# Editing a minibinder against a PqqD family protein

The target was a PqqD family protein from Sphingomonadales: MRSVQFMSDVALYKGSFRLSESLVIAEVGDESVILAMETSKYFGLKGAMRALIGNLRDGNGFEALVDTLCAKFDVTRDAAASDLASVIPQLLAAGLIVHDRD

The starting minibinder was: SEKEELLAILLRIIYRLFKKGEIKEGDFIPFNTEIMRTLLYYVDEWVASKSKERRREIKEKVKELLKEYDVPEEDIKEVEEAMN

Computed backbone of the complex, before any changes:
Amino acid sequence: MRSVQFMSDVALYKGSFRLSESLVIAEVGDESVILAMETSKYFGLKGAMRALIGNLRDGNGFEALVDTLCAKFDVTRDAAASDLASVIPQLLAAGLIVHDRD
Amino acid sequence: SEKEELLAILLRIIYRLFKKGEIKEGDFIPFNTEIMRTLLYYVDEWVASKSKERRREIKEKVKELLKEYDVPEEDIKEVEEAMN
Repeated sequence: MRSVQFMSDVALYKGSFRLSESLVIAEVGDESVILAMETSKYFGLKGAMRALIGNLRDGNGFEALVDTLCAKFDVTRDAAASDLASVIPQLLAAGLIVHDRD
Repeated sequence: SEKEELLAILLRIIYRLFKKGEIKEGDFIPFNTEIMRTLLYYVDEWVASKSKERRREIKEKVKELLKEYDVPEEDIKEVEEAMN
């Protein structure tokens, strides 16, 4: 099987995700820009991803992040979960978030 | 901290600079990190420096880099004030 594989469903639904400690965040209009100081990578955030910053600051599990998207945007739960599942590995790899597991 | 405050100012300036001439799609947009990597190096050296003369030298290098990228004068002035 050579399908694209990111995170197992079990790993994704365990624990919580929170913003890394070594970030600098600045606001530019209705967008946020986040710098990961350890990697020198920076990313612009808007729309749905920007809306999640609060939940990521406090640390929240995957289902809570999906709940936030569904509460704030007109999307199905399956669509929100699929989008978030595809983005979380990228945020982890970039050093923007960490995964707190038991 | 003075490091994080200065970096936030620089990040906002650099983001505006690179976004200004581009049309980008999506909620999560990666950007070129080369100038930020150089700025991070200068900021680390500036924070670590105990000499007024060395801190002034680093401040001038930061200003020259920003000018090279055509950062507006008012933004360079903001950075200069934060590095006093």

All structures and binding outcomes described here were computed, and none was measured in a laboratory.

## The first helix and the strand

Trial 1 made the binder edit L11P, and predicted binding deteriorated sharply. From the binder's first helix, L11 had nestled against the target's V24, V33, I34, L35 and Y42. With proline, no reliable complex emerged. Proline disrupts helices and has less reach than leucine, so it probably harmed both fold and packing.

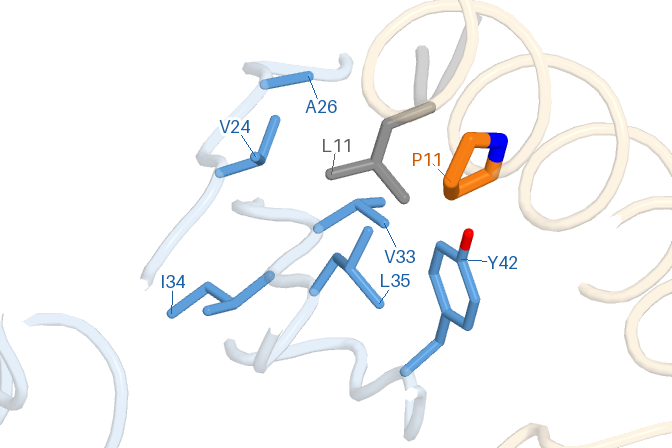
L11P near target V24, A26, V33, I34, L35 and Y42, with the old side chain gray, the new one orange and target residues blue. Here and below, any dashes link polar atoms that lie close in one sampled model; the text goes by what most predictions agree on, which may be fewer bonds.

In trial 2, L7R loosened predicted binding relative to the incumbent, the best design so far. Arginine kept this first-helix position's contacts with target V24 and M37, but a charged group may suit those nonpolar neighbors poorly. Elsewhere, binder D27 lost its backbone hydrogen bond with target K46.

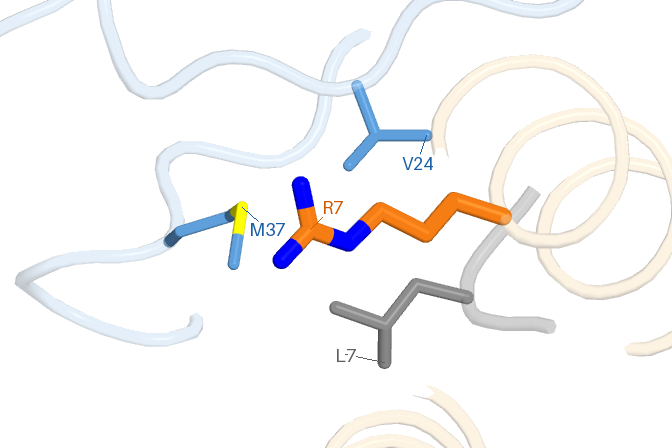
L7R beside target V24 and M37.

For trial 3, Y15E/F31L, the computed change in binding was a large decrease. Y15, on the first helix, had lain against target V28, V33 and G44 and hydrogen-bonded to E31. F31, on the binder's strand, had met target Y42 through packing and a backbone hydrogen bond. The variant could not be placed reliably. Lost aromatic surface or repulsion from target E31 could be responsible, but the edits were not separated.

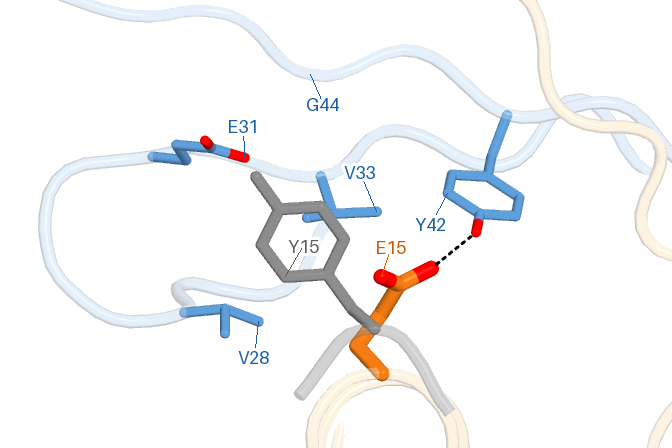
Y15E among target V28, E31, V33, Y42 and G44.

Against the incumbent, trial 4's Y15L/F28Y was predicted to lose heavily on binding. Leucine could not supply Y15's hydrogen bond, while tyrosine added a hydroxyl to a loop residue that had rested against target F43, L45, Q90, L91 and L96. The complex became uncertain, and either edit could have been the cause.

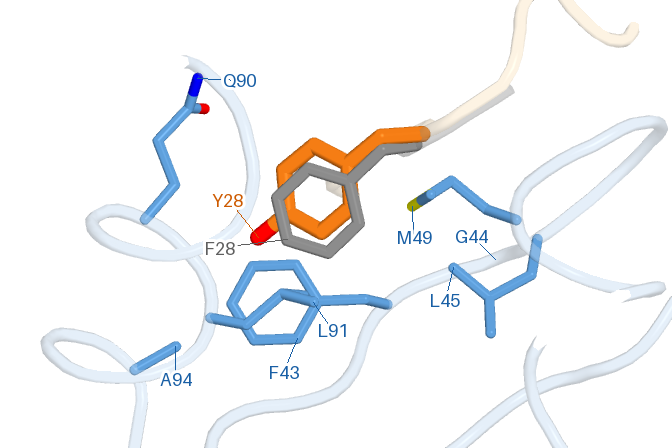
F28Y with target F43, G44, L45, M49, Q90, L91 and A94.

## Along both helices

Under M36L, in trial 5, modelled binding was impaired. Methionine had reached from the binder's second helix to target L35 and Y42, whereas leucine touched only Y42. The longer, more flexible side chain seemed better able to span this surface.

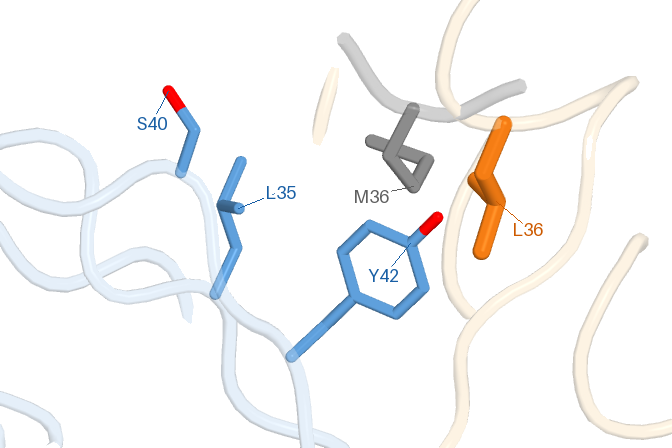
M36L near target L35, S40 and Y42.

After R37K in trial 6, predicted binding remained comparable, and the edit was not kept. This second-helix arginine had leaned on target S40, while lysine only grazed Y42. The retained charge, or new contacts elsewhere with target M37 and K46, may have softened the change.

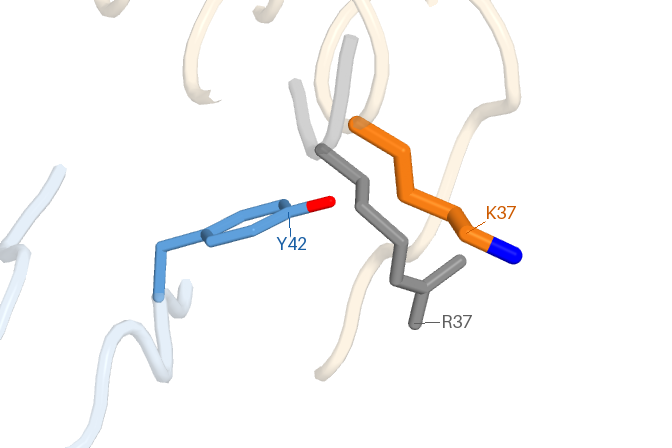
R37K beside target Y42, with the old binder laid onto the new pose.

Introduced in trial 7, K3F/R16K weakened predicted binding. On the first helix, F3 made fuller contact with target M37 than K3 had, and K16 kept arginine's contact with target V28. These contacts did not explain the decline.

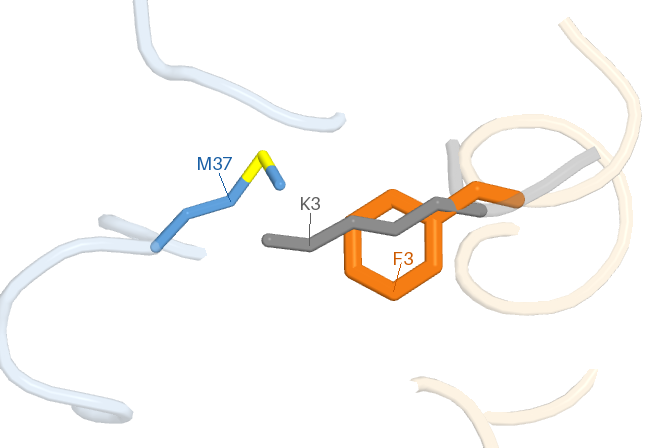
K3F next to target M37.

Trial 8, Y15P, brought a large decrease in computed binding. No dependable arrangement replaced tyrosine's packing and its hydrogen bond to target E31. Proline offers neither an aromatic ring nor a hydroxyl, and it may also have distorted the helix. The starting design remained the incumbent.

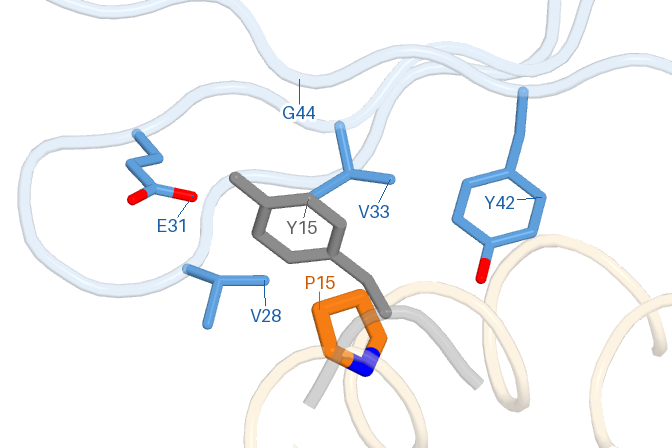
Y15P among target V28, E31, V33, Y42 and G44.

## In and around the strand

In trial 9, N32Q was predicted to beat the incumbent on binding, and it was carried forward. In the loop after the binder's strand, asparagine had scarcely reached target Y42. Glutamine packed against it and formed a hydrogen bond, plausibly because its extra methylene brought the amide within range.

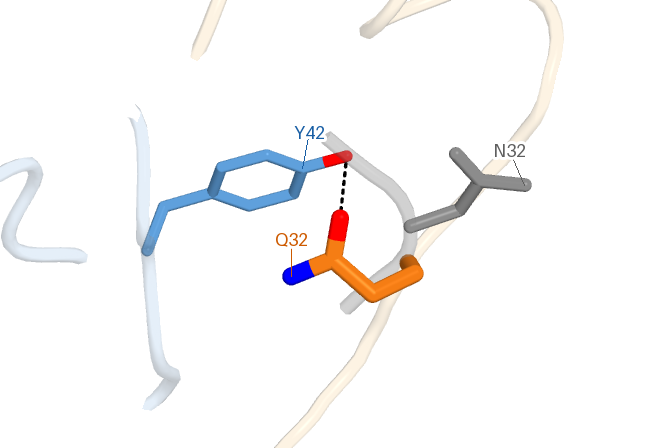
N32Q beside target Y42.

With E4K/I29Q added in trial 10, modelled binding improved, and both edits joined the incumbent. On the first helix, E4 had touched target V24 and M37; K4 kept the V24 contact and hydrogen-bonded to the backbone of target E21. Lysine can donate to a backbone carbonyl, which a charged glutamate cannot. On the strand, Q29 retained the backbone hydrogen bond with target G44 but gave up isoleucine's packing against G44 and K46. Neither edit was tested alone, so the gain belonged to the pair.

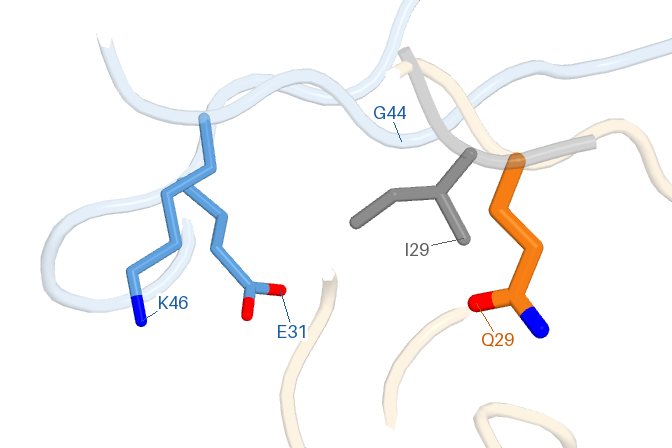
I29Q near target E31, G44 and K46.

Predicted binding improved after F31Y in trial 11, making this variant the incumbent. Tyrosine preserved phenylalanine's packing and backbone hydrogen bond with target Y42, while binder K4 gained a hydrogen bond to the backbone of target L23. The added hydroxyl had no evident target partner, so the local contacts left the gain unexplained.

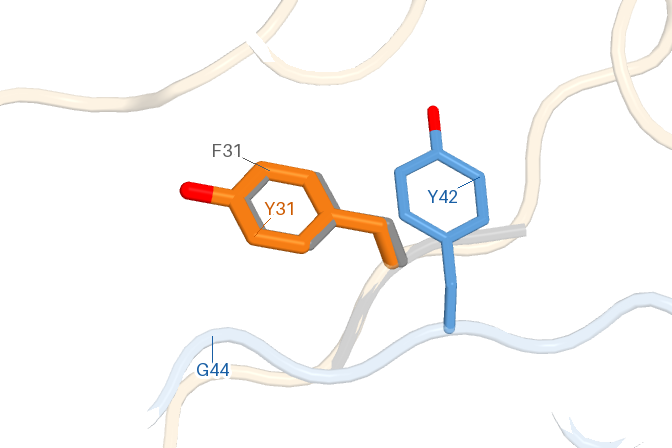
F31Y with target Y42 and G44.

## The first helix and the surface around target Y42

Built into the incumbent in trial 12, R12K left predicted binding about the same and was not adopted. Both side chains lay against target V28, suggesting that either one's hydrocarbon stem could supply this first-helix contact.

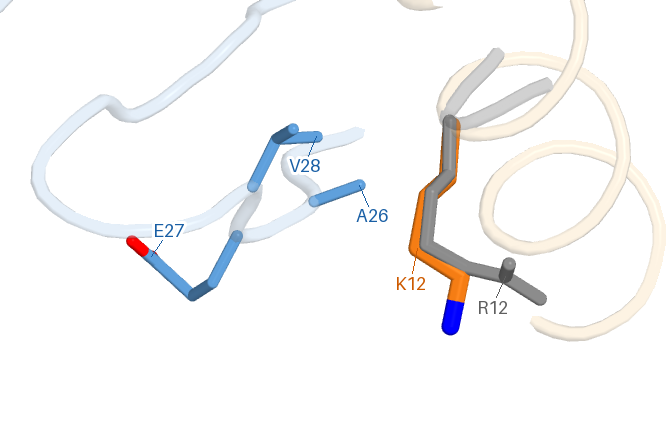
R12K alongside target A26, E27 and V28.

For R16K/Y31H, trial 13, the computed result was a decrease in binding. K16 touched target V28 more fully, and H31 kept the packing and backbone bond with target Y42. Elsewhere, binder E22 lost its salt bridge to target K46, and binder I23 lost its packing against target E31 and L45. Histidine's smaller, more polar ring may have mattered, but R16K also featured in trial 7's decline and could not be ruled out.

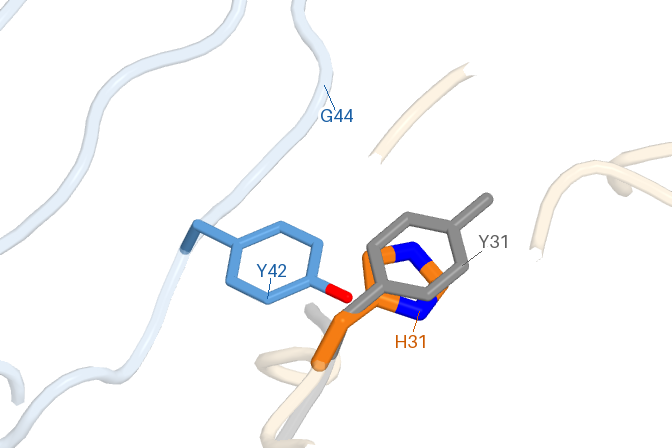
Y31H with target Y42 and G44.

Trial 14's L11V/Q32L was expected to lose to the incumbent on binding by a wide margin. L11 had contacted target V24, A26, V33, I34, L35 and Y42, while Q32 by then rested against target K41. The variant had no trustworthy placement. Valine is shorter than leucine and less comfortable in helices, and Q32L removed a polar amide, so either could have contributed.

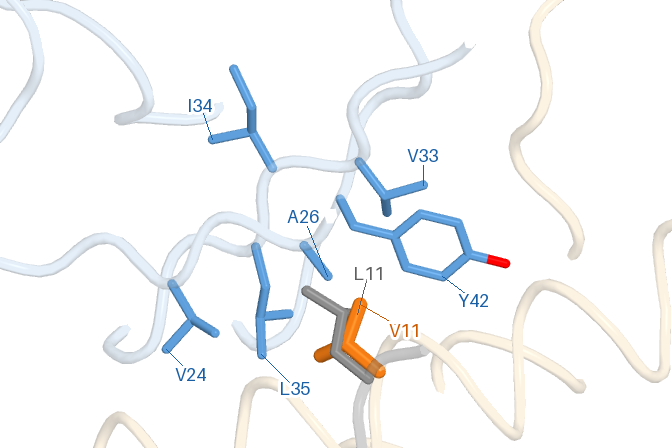
L11V among target V24, A26, V33, I34, L35 and Y42.

Under L11Y, in trial 15, predicted binding was severely impaired. Leucine's fit into that largely hydrophobic target patch gave way to an uncertain complex. Tyrosine may have been too bulky, or its hydroxyl costly to bury.

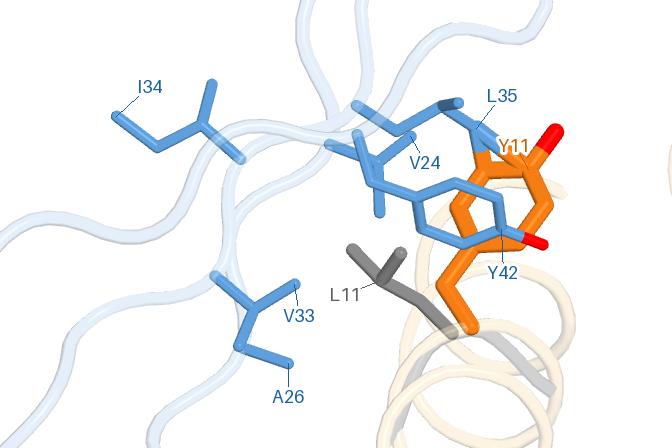
L11Y amid target V24, A26, V33, I34, L35 and Y42.

After L11F in trial 16, modelled binding deteriorated greatly, with no reliable fit against the target. Phenylalanine has no hydroxyl, so polarity alone could not explain the results at this position. Together, the variants suggested that the patch needed leucine's size and shape, presented on an intact helix.

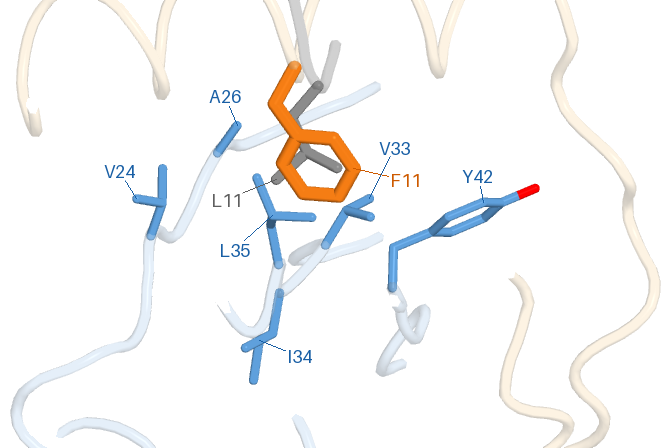
L11F with target V24, A26, V33, I34, L35 and Y42.

Trial 17, Y15N, produced a large drop in computed binding. Y15 had spanned target V28, V33, Y42 and G44 while hydrogen-bonding to E31, and the asparagine variant could not be positioned with confidence. Asparagine can donate hydrogen bonds but, like glutamate, leucine and proline, probably could not match tyrosine's combination of reach and broad packing surface.

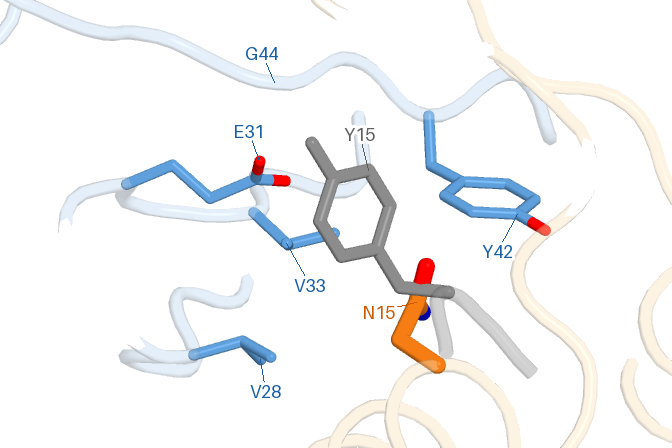
Y15N among target V28, E31, V33, Y42 and G44.

## The whole interface

The best design came from trial 11 and carried E4K/I29Q/F31Y/N32Q. It was predicted to bind far better than the start, with a confidently modelled interface.

Its sequence was: SEKKELLAILLRIIYRLFKKGEIKEGDFQPYQTEIMRTLLYYVDEWVASKSKERRREIKEKVKELLKEYDVPEEDIKEVEEAMN

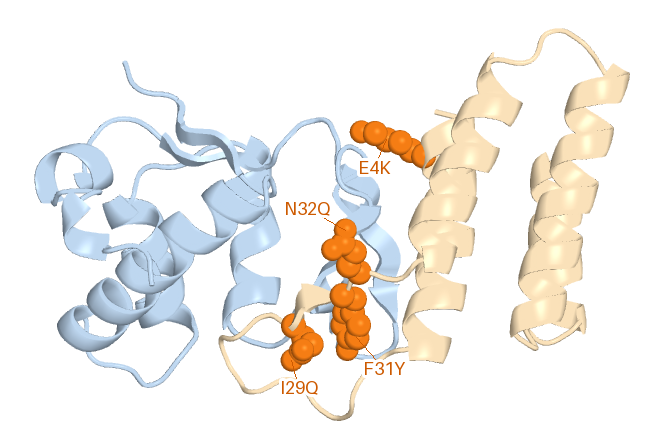
The final complex, with the target pale blue, the binder pale orange and side chains that differ from the start as orange spheres.

The predictions favored a binder helix laid across the target's nonpolar strand residues. That meant leucine at binder position 11, against the patch around target V33 and L35, and tyrosine at 15, combining ring packing with a hydrogen bond to target E31. Leucine was preferred to arginine at binder position 7, and methionine to leucine at 36, while 12 and 37 tolerated lysine.

Beside the helix, the favored design paired its strand backbone at positions 29 and 31 with target G44 and Y42, and set F28 against target F43, L45, Q90 and L91. The predictions preferred tyrosine at binder position 31, glutamine at 32, and K4 with Q29 as a pair. Q32's hydrogen bond did not persist, however: in the final model, binder T33 bonded to target Y42 instead.

The changes to avoid, according to the predictions, were proline at binder positions 11 or 15, an aromatic ring at 11, and a smaller side chain in place of Y15.